Mutating a minibinder against a GIY-YIG domain

The target was a GIY-YIG domain-containing protein: MDLRNYGFVKVGRWKLNENIKSGIDFELMDFKEERVIYAFVVDGETKYIGICESSKRTLEDRMIKFKYSQGGGTNKRIADEIKKCLENGKTVEIFALKLELVVQYKGLEVDLIRGLEYPLIEKLDPEWNIMKN

The starting design was a 78-residue minibinder: NKELKEEIMKKVEELKKDAKYVLNNKVSSDDIQDLISEFYDLLDKYEDEKFDDQKLDKKMDELQKLFKEVIEKNEKLQ

In silico complex, binder last:
Amino acid sequence: MDLRNYGFVKVGRWKLNENIKSGIDFELMDFKEERVIYAFVVDGETKYIGICESSKRTLEDRMIKFKYSQGGGTNKRIADEIKKCLENGKTVEIFALKLELVVQYKGLEVDLIRGLEYPLIEKLDPEWNIMKN
Amino acid sequence: NKELKEEIMKKVEELKKDAKYVLNNKVSSDDIQDLISEFYDLLDKYEDEKFDDQKLDKKMDELQKLFKEVIEKNEKLQ
Repeated sequence: MDLRNYGFVKVGRWKLNENIKSGIDFELMDFKEERVIYAFVVDGETKYIGICESSKRTLEDRMIKFKYSQGGGTNKRIADEIKKCLENGKTVEIFALKLELVVQYKGLEVDLIRGLEYPLIEKLDPEWNIMKN
Repeated sequence: NKELKEEIMKKVEELKKDAKYVLNNKVSSDDIQDLISEFYDLLDKYEDEKFDDQKLDKKMDELQKLFKEVIEKNEKLQ
């Protein structure tokens, strides 16, 4: 699996939950309070790459946004894709990459999580990522 | 946009009152989930606009803490 080559590890999964209006819920076994690059993997295929946007946002915060999404936009669209996969008997696993490398350019710290998002999307071409030029 | 920031600040105060009401009263899980969804819609707008306003940032941090409690309450209702 290409994700493991980049250092991603499995940290959780999505499941159906009829008590939640989106119909989905998640379990996280690790990295709950970490800032990460995350991926959704359906039956071994990477379907989505996303990030925790800032140092104040954790993996758990990001999964909660999908779980409680009800409007339009990307959160709802991805939640609907997750639900559809689960209803068809597929697994939806959560993978995450925690980056501990510090990179600086002349004293300016580089945000690697933001910087690696699009290269990873370009490399892996996940079906649920909508590429905009 | 000054008008968009004022709209966001008004919604922050409205959601703060609603969250406190939910924490202190019996409210259905359906209504709690609607409120959680409204908060995350606001959070997305706030993050997209990238305002340079420390007072707004502090209010958003406080609101997020309140909504962690709201989410916990909803999970206990399950």

The site ran from the target's N19, I20 and K21 loop, across a helical face bearing D61, I64, K65, K67 and Y68, to the basic loop residues K56 and R57. The binder met it with its second and third helices. All structures and binding effects here came from computation rather than measurement. Each round mutated the reference, meaning the best design so far.

Round 1. Q33E charged a glutamine that hydrogen-bonded to the backbone of target N19 and K21 and lay against I20, K21 and Y68. Modeling suggested that the binder lost affinity. Glutamate kept the packing but lost the N19 bond, plausibly because its side chain cannot donate a hydrogen bond.

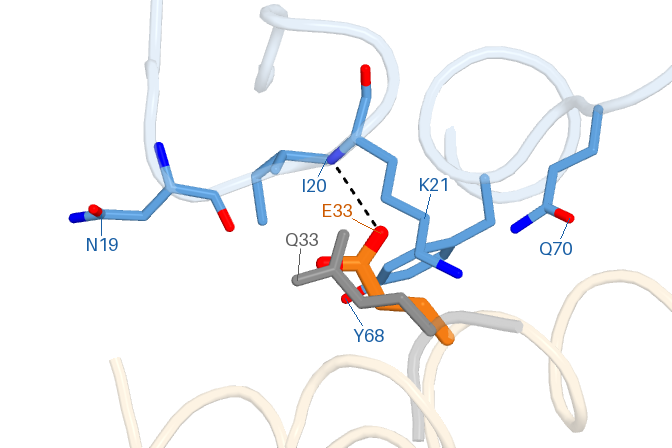
Q33E near target N19, I20, K21, Y68 and Q70, with the old side chain gray, the new one orange and target residues blue. Each close-up shows one of several predicted models, with close polar atoms joined by dashes; the text counts only contacts that most of the models share.

Round 2. E47Q/I71F replaced a glutamate paired with target R57 and K65 and an isoleucine resting on target I64. The pair was predicted to disfavor binding strongly. F71 reached target Y68 as well as I64, but Q47 formed no salt bridges. Lost charge pairing was a likely cost, though the larger ring could also have contributed.

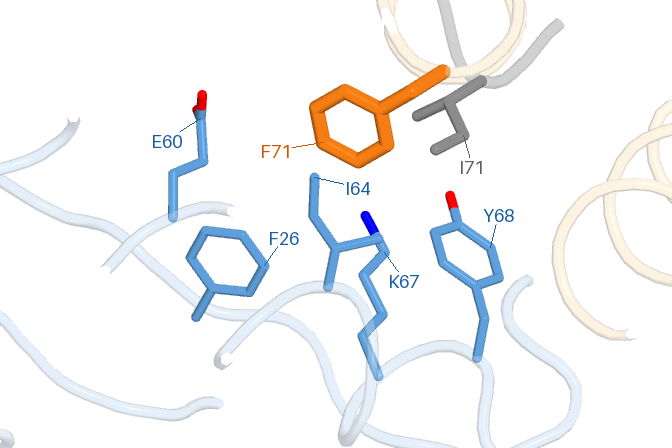
I71F with target F26, E60, I64, K67 and Y68.

Round 3. D34L/L43F altered an aspartate bridged to target K21 and a leucine lying against R57 and K65. With both adopted, the target was expected to be held about as tightly, and the reference stayed. L34 only grazed target Q70, F43 still met R57, and binder D30 let go of K21. The contacts did not explain why these losses cost so little.

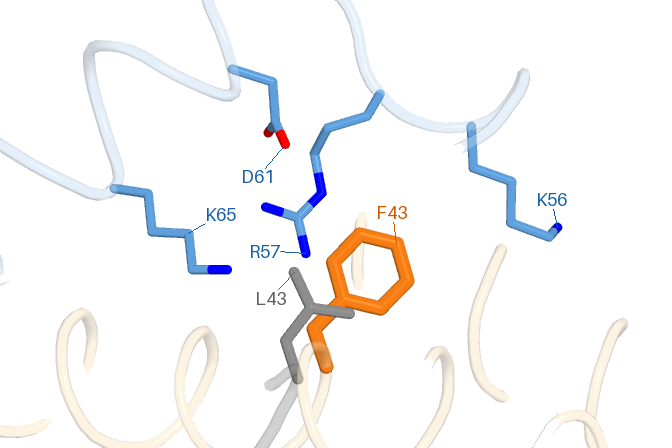
L43F with target K56, R57, D61 and K65.

Round 4. D30P put proline where aspartate had leaned on target K21 and hydrogen-bonded to it through its own backbone. According to the model, this decreased binding. P30 scarcely reached K21, and the binder shifted, its third helix losing contacts with target K56, I64 and Y68. Proline's rigid backbone, which lacks an amide hydrogen, may have unsettled this end of the interface.

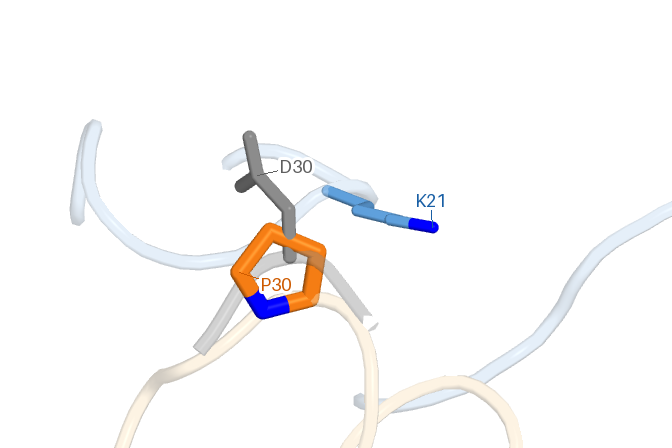
D30P beside target K21.

Round 5. Y46F/Q64Y changed a tyrosine that brushed target R57 and a glutamine hydrogen-bonded to it. Carrying both, the binder was predicted to bind better, and it became the reference. F46 made no lasting contact, while Y64 packed against target R57 and D61 and hydrogen-bonded to D61. Binder Y40 also gained a bond to that aspartate. Tyrosine's broad ring and hydroxyl seemed to suit the spot, though neither mutation was tested alone.

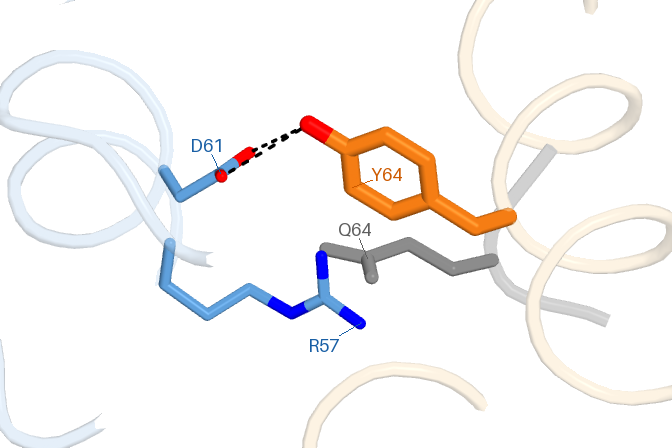
Q64Y with target R57 and D61.

Round 6. Y64R/N74H exchanged that tyrosine on target R57 and D61, along with an asparagine hydrogen-bonded to target Y68. Predicted affinity fell. H74 kept the bond and added packing. R64 formed a salt bridge with target D61 but sat close to R57, where repulsion may have outweighed the gain.

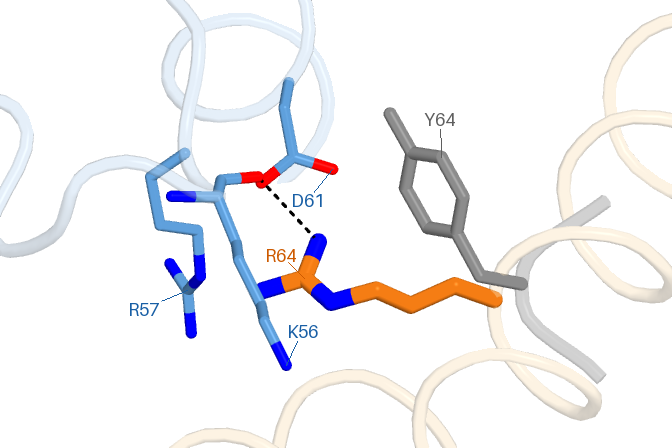
Y64R with target K56, R57 and D61.

Round 7. S29Y/I36L enlarged a serine at the fringe of target N19 and reshaped an isoleucine against target Y68. In the model, the combination heavily disfavored binding. Y29 bonded to the N19 backbone and L36 still met Y68, but binder D30 lost its salt bridge and packing with K21, and Q33 came off Y68. The new shapes may have displaced useful neighbors.

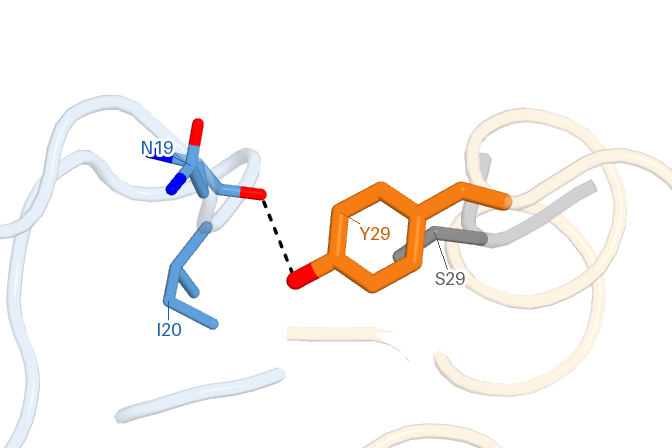
S29Y with target N19 and I20.

Round 8. Q33L/L43Q swapped the glutamine that gripped the target's N19 to K21 loop and the leucine on target R57. The target was expected to be held much more weakly. Q43 found a hydrogen bond to target K65, but L33 touched only Y68, and binder D30 again lost its K21 salt bridge. Leucine's side chain cannot bond to the loop's backbone, a likely part of the cost.

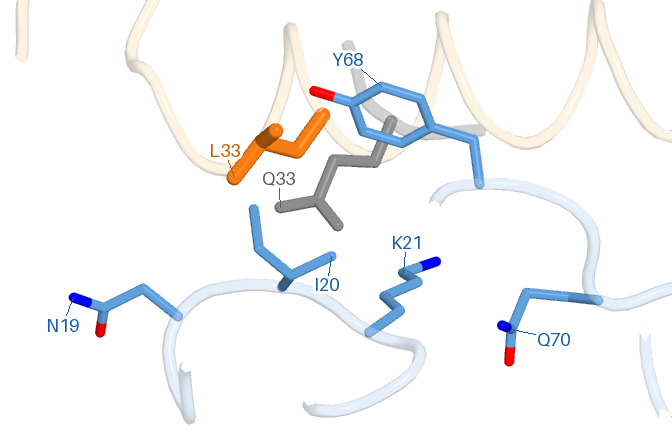
Q33L with target N19, I20, K21, Y68 and Q70.

Round 9. D34N/Y64H changed an aspartate engaging target K21 and Q70, plus the tyrosine on target R57 and D61. Modeled binding decreased sharply. The binder could not be placed reliably, so there were no contacts to interpret. Weakening both ends of the interface at once was one possible cause.

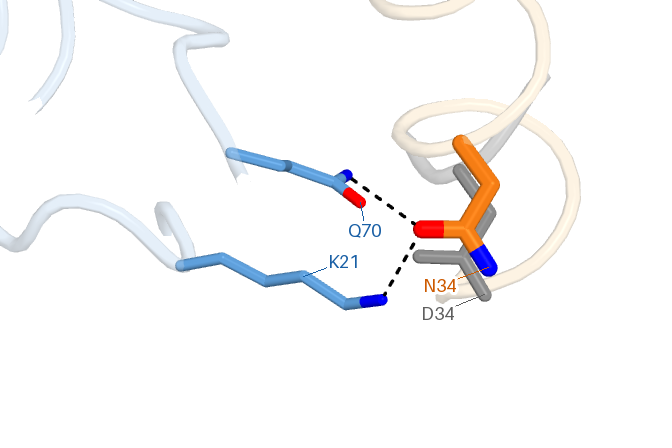
D34N with target K21 and Q70.

Round 10. Q33E/Y64L altered the glutamine bonded to the target's N19 and K21 backbone and the tyrosine bonded to target D61. This binder was predicted to bind far worse than the reference. E33 again lacked the N19 bond, L64 made no stable contact, and binder Y40 lost its bond to target D61. Leaving that aspartate without its tyrosine partners may have contributed.

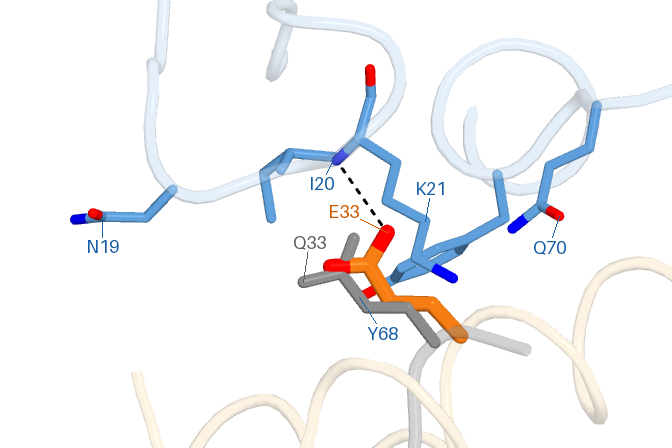
Q33E with target N19, I20, K21, Y68 and Q70.

Round 11. Q78Y replaced the binder's last residue, which only skimmed target N19 and I20. Modeling suggested that the binder retained its affinity, and the mutation was not kept. Y78 packed against both and hydrogen-bonded to target K67. Contacts from a potentially mobile chain end may have been worth little.

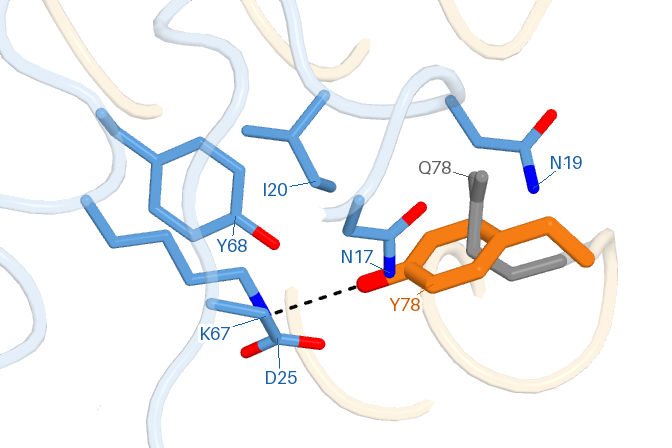
Q78Y with target N17, N19, I20, D25, K67 and Y68.

Round 12. Q33E was tried alone on the current reference, where the glutamine still bonded to the target's N19 and K21 backbone. It was computed to be roughly binding-neutral and was not adopted. The N19 bond vanished just as in round 1, so its value apparently depended on the rest of the design. The contacts did not show why.

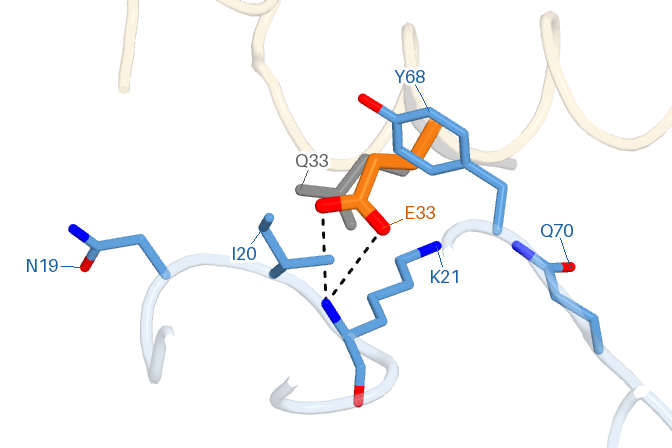
Q33E beside target N19, I20, K21, Y68 and Q70.

Round 13. L43D/Y64V replaced the leucine on target R57 and the tyrosine on target R57 and D61. The predicted hold on the target was about equally tight, leaving the reference in place. V64 had no persistent contact, but D43 formed salt bridges with target R57 and K65. An acid in this basic patch may have offset the missing tyrosine.

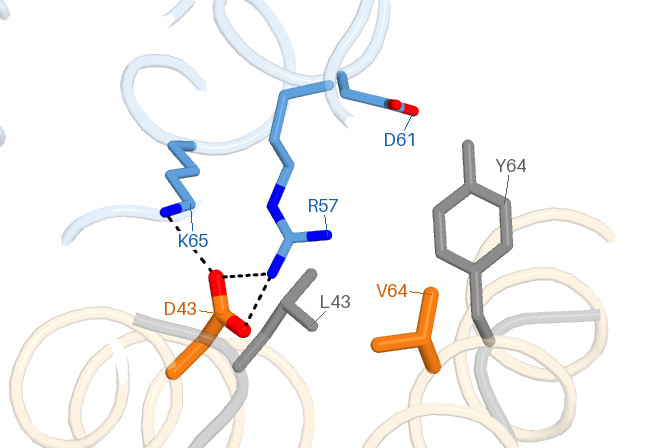
L43D/Y64V with target R57, D61 and K65.

Round 14. E47D shortened the glutamate that lay against target R57 and paired with its charge. According to the model, binding increased, and this design became the reference. D47 kept the salt bridge and also packed against target S54. Binder Y40 gained packing on target D61, while Y64 came off R57. The shorter acid probably fitted this loop more snugly.

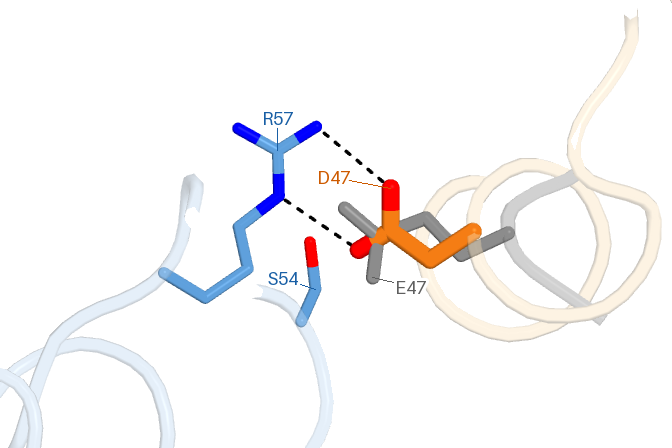
E47D with target S54 and R57.

Round 15. I36M/Y40W changed the isoleucine on target Y68 and a tyrosine that hydrogen-bonded to target D61 while lying across D61, I64 and K65. Carrying these, the binder was expected to bind much worse. Both new side chains kept their packing partners, but W40 made no hydrogen bond to D61. The missing hydroxyl or the added bulk could have been responsible, as could the more flexible methionine.

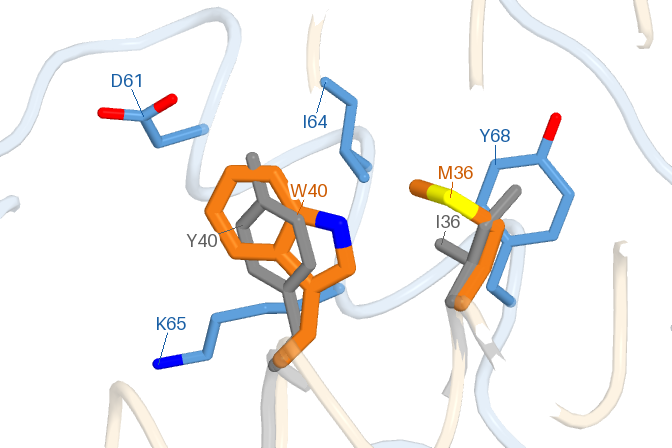
I36M/Y40W with target D61, I64, K65 and Y68.

Round 16. Q33E/Q78R replaced two glutamines, one bonded to the target's N19 and K21 backbone and the other resting on N19. The binder lost predicted affinity. E33 bonded only to K21, and R78 found no regular partner. Losing hold of N19 from both positions may explain the drop.

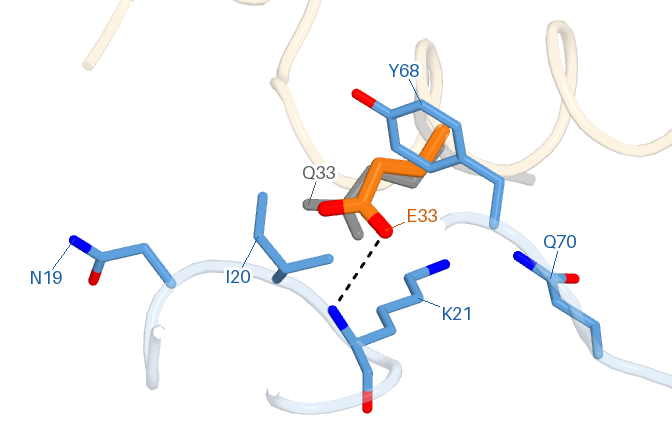
Q33E among target N19, I20, K21, Y68 and Q70.

Round 17. D30I/F46W altered the aspartate on target K21 and a phenylalanine just within reach of R57. Together they were predicted to disfavor binding greatly. I30 lost touch with the target, W46 only grazed K56, and the binder moved, breaking the salt bridge from its own D61 to target K56. The similar shift in round 4 hinted that D30 helped set the pose, though tryptophan's role was not separated.

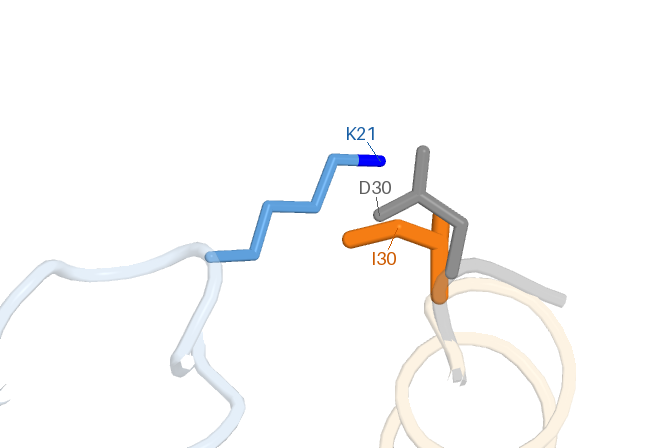
D30I beside target K21.

Round 18. Y40R replaced the tyrosine that bonded to target D61 and covered I64 and K65. The target was expected to be held far more weakly. R40 formed a salt bridge with target D61 but packed only against I64, and binder K68 lost its salt bridges to target E60 and D61. Arginine probably competed with that lysine while giving up the ring's broad contact.

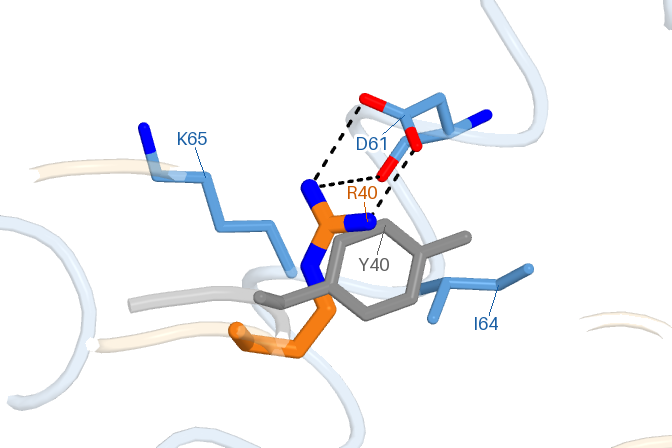
Y40R with target D61, I64 and K65.

The best design overall came from round 14 and carried Y46F/E47D/Q64Y. It had a confidently modeled interface and was predicted to bind far better than the start.

Its sequence was: NKELKEEIMKKVEELKKDAKYVLNNKVSSDDIQDLISEFYDLLDKFDDEKFDDQKLDKKMDELYKLFKEVIEKNEKLQ

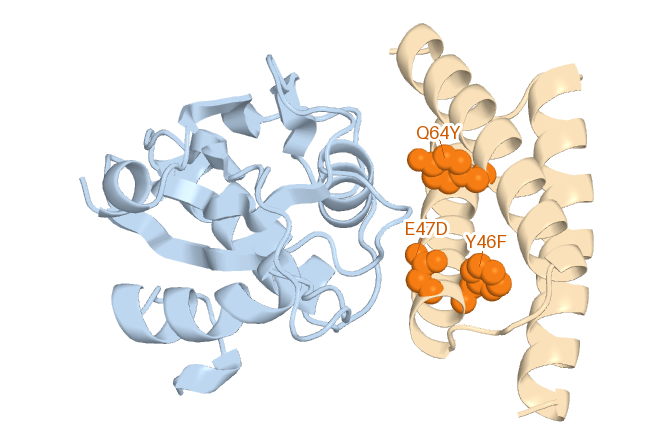
The final complex, with the target pale blue, the binder pale orange and side chains that differ from the start as orange spheres.

For this target, the predictions favored a tyrosine at binder position 40, covering target I64 and K65 and bonding to D61. They also favored tyrosine at 64 beside the same aspartate, although valine was tolerated there when accompanied by L43D. The basic patch around target R57 suited acids, particularly a short one at binder position 47. At the other end, the preferred design kept binder D30 and Q33 on the target's N19 to K21 loop, with I36 against Y68. Nonpolar I71 on target I64, and the charge pairs from binder D34, D44, D61, K68 and E75, also carried the interface, but none was mutated alone.

The predictions argued against arginine at binder position 40 and proline at 30, and gave no reason to prefer glutamate at 33. On the weaker evidence of paired mutations, they also discouraged a neutral residue at 47, arginine at 64, tryptophan at 40 and nonpolar side chains at 30 or 33. Extra contacts at the rim brought no predicted gain, so the models favored keeping the central tyrosine packing and matching the charges around it.